Target, the flagellar protein FlgN from Rhodoblastus: MTHSNVQSARALSQVNVHAAFADVISRVESIIEQETALLRENRAVHLVEFNTRKQQSLLELNRILRSFSHADLKSVDRAGVSRLMEKLEANRDALAHHLRAMDEISSLVSRAMQEAESDGTYGRGGV

Starting design, a 64-residue minibinder: MIEKMTPKELIIKVLKLIMMRMRIAAKIKNKSISKADKEKAKKAEKELNEFLDELEKKLKELLK

The predicted pose of the binder on its target:
């Protein structure tokens, strides 16, 4: 599908990048909800597939953000971002519960998760 | 505290939160995989972490 970008670019030429951003945020929210539901059922399956889709979404968001004007930034869908943050909190809890079931790894990763979220070490995966 | 964040701060925060969940999911997969596949899983986790580190730098510069 090397040429699908041409058709997508035409759809985006009148670009409402603000709407495109909100759409990707909503898609990430759905990905997170699906992952969380499986984790709550103690089914840590498809984690790689979910990560691939999250990564694709992050790349899309980065591309969209490079196109943002100052007006687009001020008009960002704060409600959508806030809903995603709520789902990310539930996802964190589900991940932590799953790691407790894997006791040895859970103690190390749970401490890292707490430190990353509470002490400002966001994105610091490996010192 | 979301309401007090600038749009740029809010965006970078949510993106970092997504990235954190990706790192944790990769560690879960790495732990759950058989020894035969451990090397692939470690390489994939390392590549993901490098991607996320680089993306975080780009986002900080973009939203500076």
């Amino acid at each position: 599908m090397t040429h699908s970008n041409v058709q997508s670019a035409r759809a985006l030429s009148q670009v409402n990048v603000h709407a495109a951003f909100a759409d990707v945020i909503s898609r990430v929210e759905s990905i997170i909800e699906q992952e969380t539901a499986l984790l709550r059922e103690n089914r840590a399956v498809h984690l790689v597939e979910f990560n691939t889709r999250k990564q694709q979404s992050l790349l899309e968001l980065n591309r969209i953000l490079r196109s943002f004007s100052h007006a687009d930034l001020k008009s960002v869908d704060r409600a959508g971002v806030s809903r995603l943050m709520e789902k990310l909190e539930a996802n964190r809890d589900a991940l932590a519960h799953h790691l407790r079931a894997m006791d040895e790894i859970s103690s190390l990763v749970s401490r890292a998760m707490q430190e990353a979220e509470s002490d400002g070490t966001y994105g610091r995966g490996g010192v | 505290m979301i309401e007090k964040m600038t749009p740029k701060e809010l965006i970078i925060k949510v993106l970092k939160l997504i990235m954190m969940r990706m790192r944790i999911a990769a560690k879960i997969k790495n732990k759950s995989i058989s020894k035969a596949d451990k090397e692939k899983a470690k390489k994939a986790e390392k590549e993901l972490n490098e991607f996320l580190d680089e993306l975080e730098k780009k986002l900080k510069e973009l939203l500076k």

The binder's two helices lie along a largely helical, hydrophobic face of FlgN that includes target Leu47, Leu58, Leu65, Met85, Leu88 and Leu95, with polar residues interspersed. All structures and outcomes here are computed, and none has been confirmed by experiment. Each mutant makes one swap in the working design, the best up to that point, and is compared with it.

What does Ile28Asp do in the binder's first helix, where isoleucine rests against target Leu47, Leu95, His98 and Leu99?

Prediction: Binding is weaker. Aspartate only grazes Leu47, and a short, charged side chain probably suits this leucine-rich patch poorly.

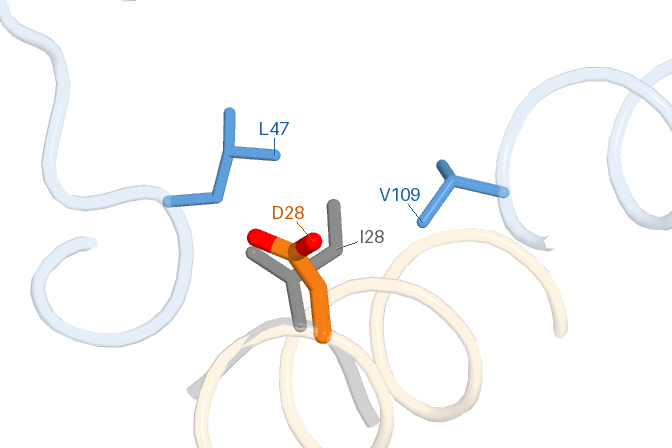
Ile28Asp near target Leu47 and Val109, with the old side chain gray, the new one orange and target residues blue. Throughout, dashed lines are the polar contacts of just the one model drawn; the description keeps to bonds found in a majority of the models.

Binder Phe51, in the second helix, meets target Gln55 and Leu59. How does Phe51Leu fare?

Prediction: The mutant binds far worse, and the model cannot place it reliably. The broad ring may support the interface or the binder's own fold in a way leucine cannot.

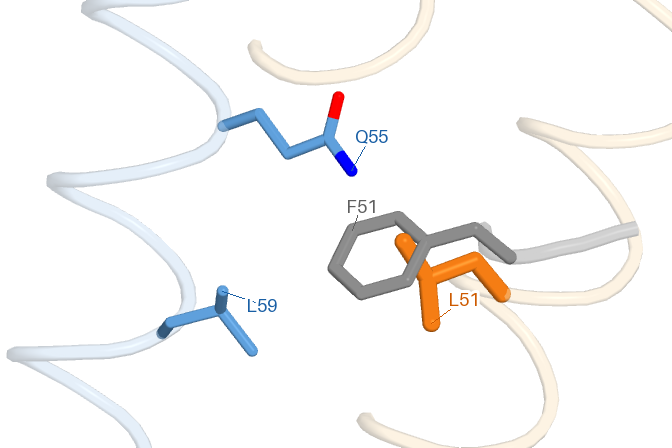
Phe51Leu with target Gln55 and Leu59.

What about Leu48Gln, at a second-helix position that just brushes target Asn51 and Gln55?

Prediction: Binding is essentially unchanged. Glutamine forms a hydrogen bond to Asn51, which perhaps only repays the cost of shedding water. Leucine stays.

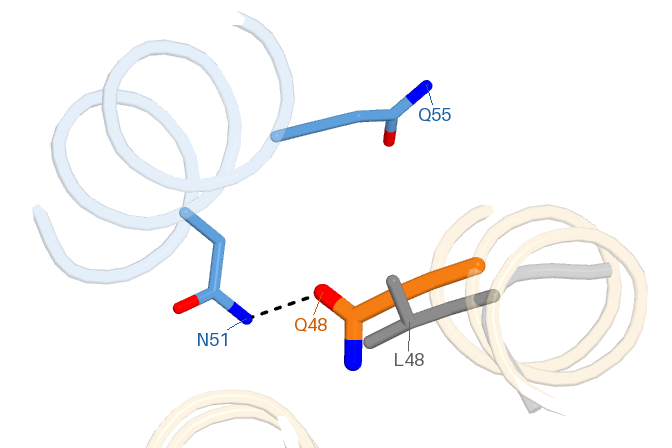
Leu48Gln with target Asn51 and Gln55.

Binder Ala25, in the first helix, lightly touches target Glu35, Leu47 and Asn51. What follows from Ala25Leu?

Prediction: Binding is much weaker, with no dependable placement on the target. There may be too little room for leucine.

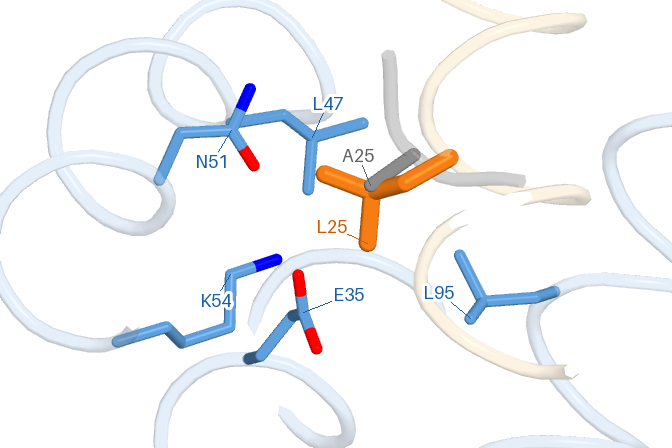
Ala25Leu among target Glu35, Leu47, Asn51, Lys54 and Leu95.

What happens with Lys8Leu, near the start of the first helix, where lysine lies against target Leu73?

Prediction: This mutant binds far worse. It adopts a different pose, with leucine contacting target Phe21, Leu65, Phe68 and Leu73. The new hydrophobic side chain may draw the binder into a less favorable arrangement overall.

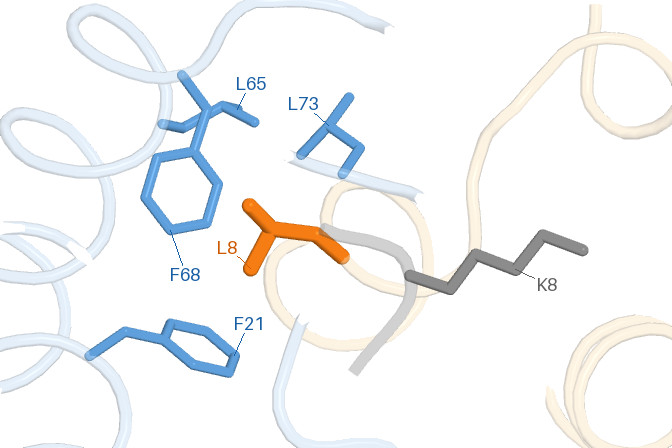
Lys8Leu with target Phe21, Leu65, Phe68 and Leu73.

Toward that helix's other end, binder Lys29 touches target Val48. What is the effect of Lys29His?

Prediction: Binding is stronger, and this mutant becomes the working design. Histidine also touches Val48, so the contacts do not explain the gain. A compact, mostly neutral ring may suit valine better than a flexible, charged chain.

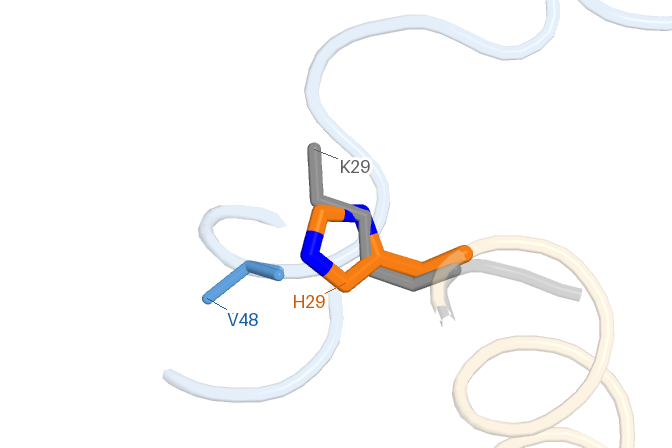
Lys29His beside target Val48.

How does Ile28Thr compare, replacing the binder isoleucine that meets target Leu47, Leu95, His98 and Leu99?

Prediction: It binds worse. Threonine keeps only Leu47. It is branched like isoleucine and uncharged, so this result and the aspartate one together suggest that the patch needs hydrophobic bulk.

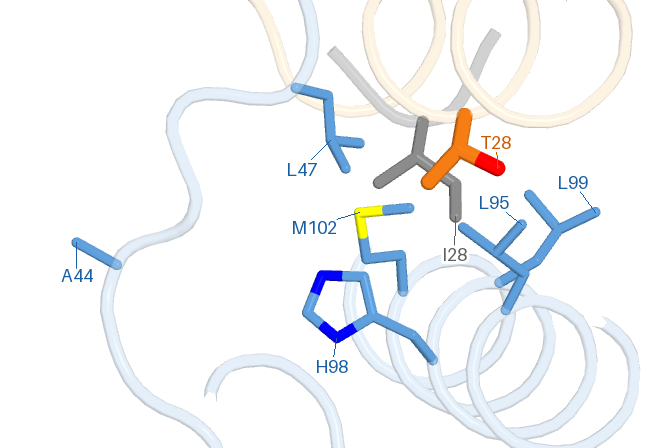
Ile28Thr with target Leu47, Leu95, His98 and Leu99.

Binder Lys31, late in the first helix, lies along target Leu99 and Met102 and forms a salt bridge with Asp103. What does Lys31Trp bring?

Prediction: Weaker binding results. Tryptophan touches target Met102 and Ile105 but gives up Leu99 and the salt bridge. Lysine probably fits because it offers both a hydrocarbon stem and a charged tip.

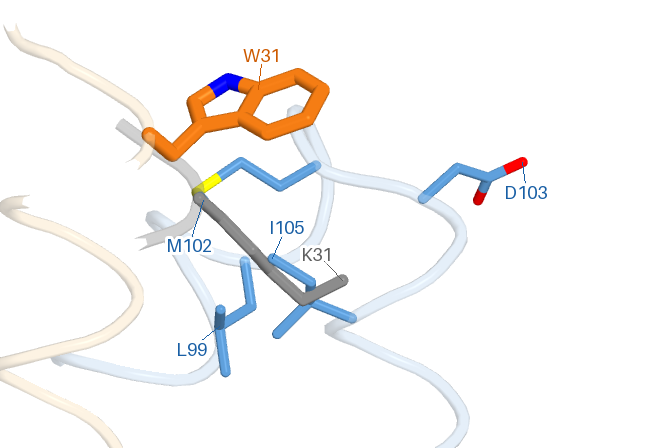
Lys31Trp with target Leu99, Met102, Asp103 and Ile105.

Midway along the first helix, binder Ile18 sits against target Val28, Leu58 and Leu88. What comes of Ile18Leu?

Prediction: Binding stays about level. Leucine keeps those partners and adds target Lys54, suggesting that either hydrophobic shape fits. Isoleucine is retained.

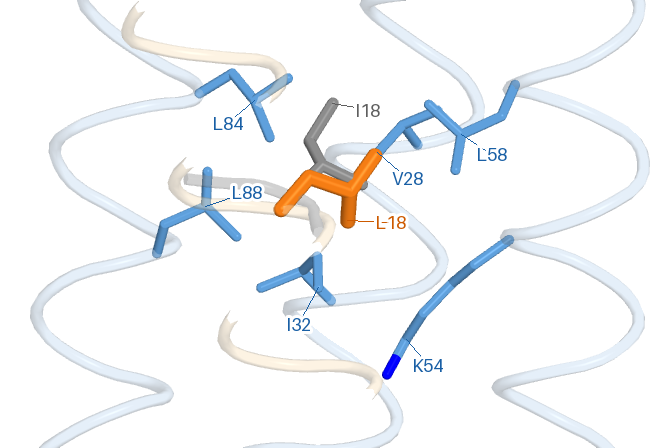
Ile18Leu with target Val28, Lys54, Leu58 and Leu88.

And Leu55Lys, where the binder's second helix meets target Leu58 and Asn62?

Prediction: The mutant binds much worse. Lysine loses Leu58 and only skims target Leu59 and Asn62. The likely cost is trading a hydrophobic contact for a charge with no acidic partner.

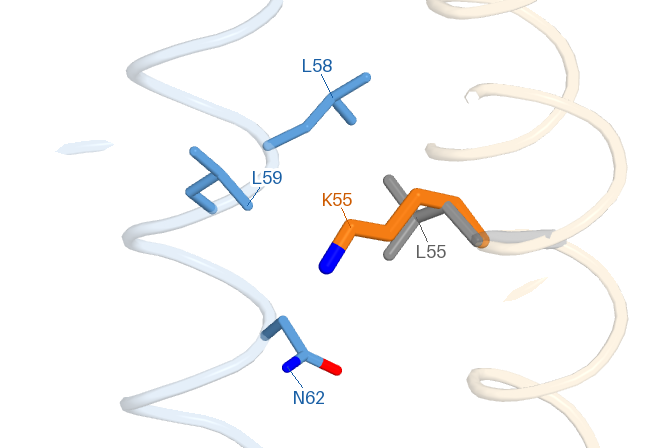
Leu55Lys with target Leu58, Leu59 and Asn62.

Binder Met22, in the first helix, contacts target Asn51, Lys54, Gln55 and Leu58, and its backbone hydrogen-bonds to Asn51. How does Met22Ala do?

Prediction: Binding weakens. The backbone bond survives but the side-chain packing disappears, so methionine's reach seems to matter.

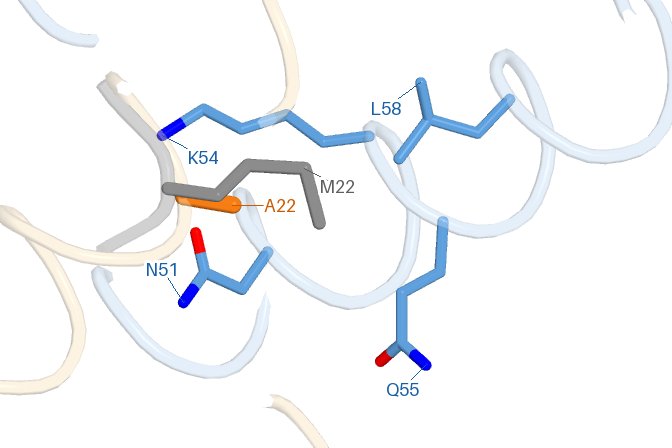
Met22Ala with target Asn51, Lys54, Gln55 and Leu58.

What does Ala25Leu do now that His29 is present, with the binder's alanine just grazing target Glu35, Leu47, Asn51 and Leu95?

Prediction: Binding is again far weaker. This time leucine is modelled against Glu35, Leu47 and Leu95, yet closer contact does not help. Both results are consistent with crowding in a tight space.

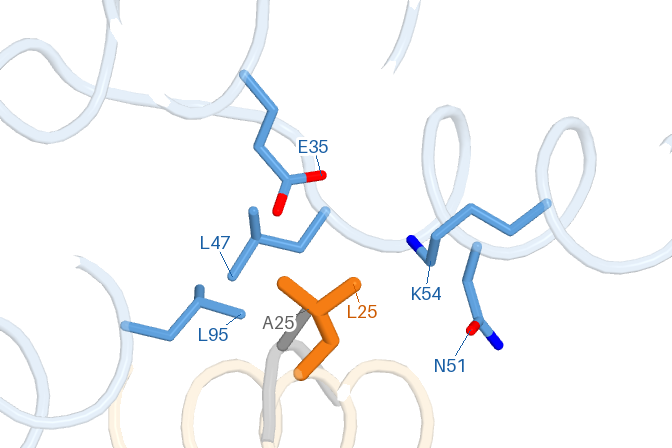
Ala25Leu with target Glu35, Leu47, Asn51 and Leu95.

Binder Leu15, in the first helix, touches target Leu61. How does Leu15Met turn out?

Prediction: It binds better and takes over as the working design, keeping His29. Methionine retains Leu61 and also reaches target Leu58 and Asn62. Its longer, flexible chain probably follows this surface more closely, although contacts elsewhere shift too.

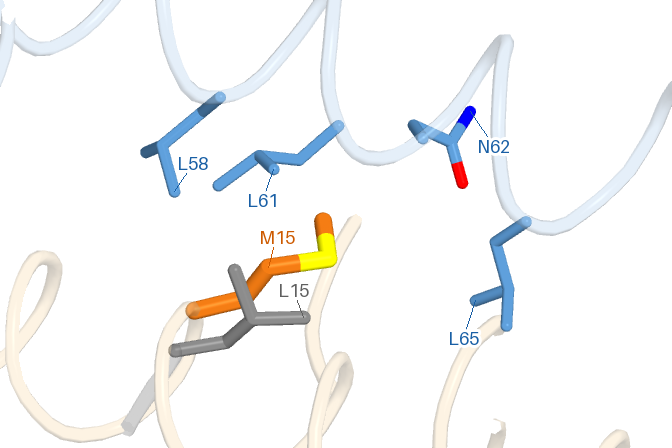
Leu15Met with target Leu58, Leu61, Asn62 and Leu65.

What about Leu52Phe, at a second-helix position in only faint contact with target Leu58?

Prediction: The mutant binds worse. Phenylalanine also merely brushes Leu58, and the contacts give no clear reason for the decline.

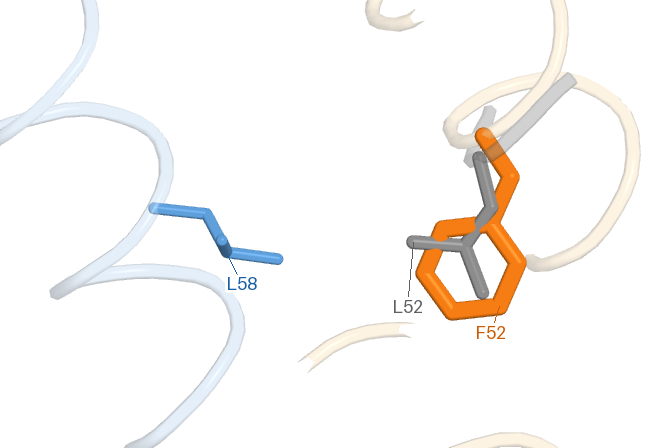
Leu52Phe near target Leu58.

Binder Arg21, in the first helix, lies against target Leu88, Arg92 and Leu95, close to Arg92's like charge. It hydrogen-bonds to the Leu88 backbone and forms a salt bridge with Glu89. What does Arg21Ser change?

Prediction: Binding is weaker. Serine hydrogen-bonds to target Lys54 and Asn91 instead. Those bonds and the relief from repulsion apparently cannot replace arginine's packing and polar links.

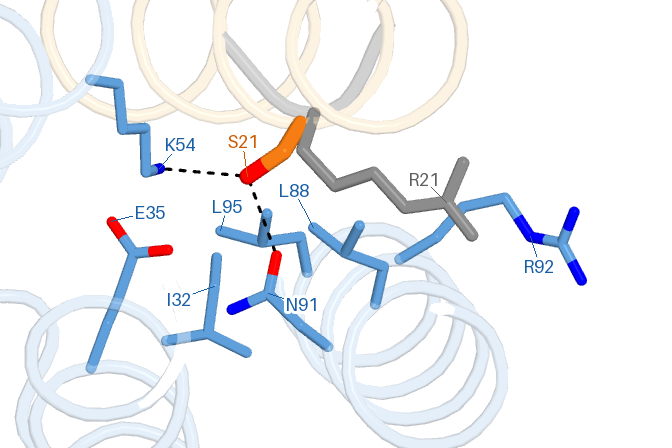
Arg21Ser with target Lys54, Leu88, Asn91, Arg92 and Leu95.

Binder Leu17, also in the first helix, rests on target Met85 and Leu88. What follows from Leu17Gly?

Prediction: Binding hardly moves, although glycine makes no consistent contact with the target. Leucine's packing may contribute little, or shifts elsewhere may compensate. The swap is not kept.

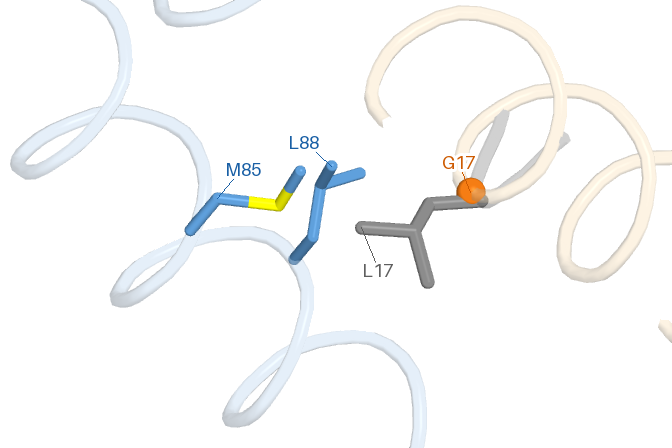
Leu17Gly near target Met85 and Leu88.

With Met15 in place, binder Met22 still meets target Asn51, Lys54, Gln55 and Leu58. How does Met22Ala fare here?

Prediction: Binding is far weaker, and the model finds no trustworthy arrangement for the complex. Both alanine mutants suggest that this long side chain helps seat the helix.

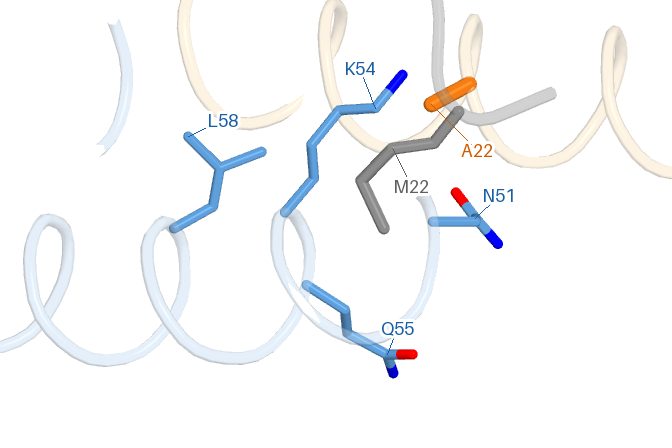
Met22Ala beside target Asn51, Lys54, Gln55 and Leu58.

What does Leu17Met do to the binder's contact with target Met85 and Leu88?

Prediction: Binding is much the same. Methionine keeps both partners and adds target Glu89. Taken with glycine, this suggests a tolerant position, and leucine remains.

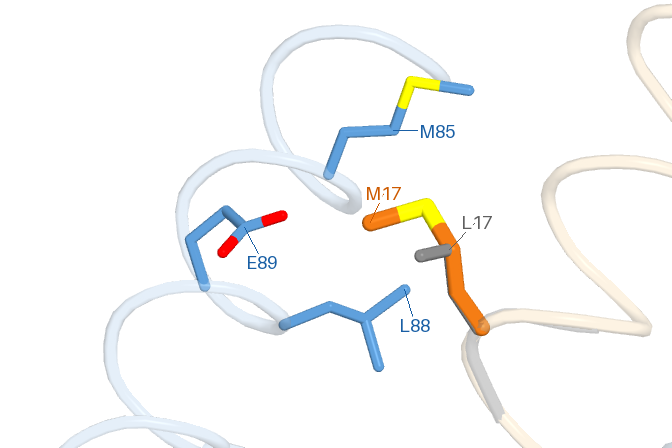
Leu17Met with target Met85, Leu88 and Glu89.

The best design overall carries Lys29His and Leu15Met. It is predicted to bind far better than the starting design, and its interface is modelled with confidence.

Final design: MIEKMTPKELIIKVMKLIMMRMRIAAKIHNKSISKADKEKAKKAEKELNEFLDELEKKLKELLK

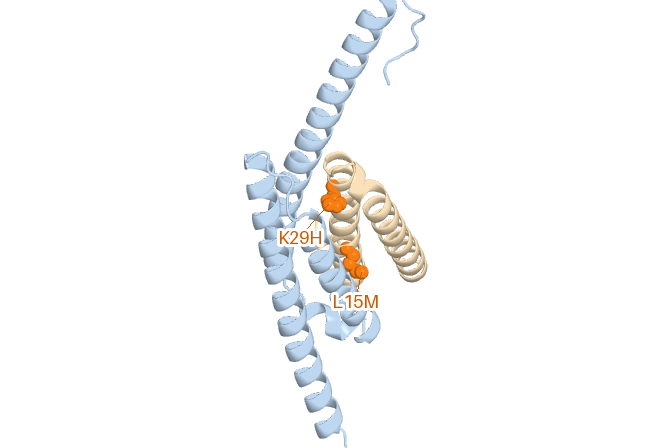
The whole final complex, with the target pale blue, the binder pale orange and the side chains that differ from the start as orange spheres.

For this target, the predictions favor a first helix that lays sizeable hydrophobic side chains along the site. That means methionine at binder position 15 against target Leu58, Leu61 and Asn62, methionine at 22 reaching from target Asn51 to Leu58, and isoleucine at 28 among target Leu47, Leu95 and Leu99. Position 18 takes isoleucine or leucine. The second helix appears to need Phe51 against target Gln55 and Leu59, and Leu55 against target Leu58.

The predictions also favor long, basic side chains at binder positions 21 and 31, paired with target Glu89 and Asp103, and histidine at 29 beside target Val48. Binder positions 17 and 48 tolerate the swaps tried.

They argue against short polar residues at binder positions 21 and 28, alanine at 22, leucine at 51 and lysine at 55. Added hydrophobic surface is no general remedy: leucine in place of Lys8 or the small Ala25, tryptophan at 31 and phenylalanine at 52 are all predicted to bind worse.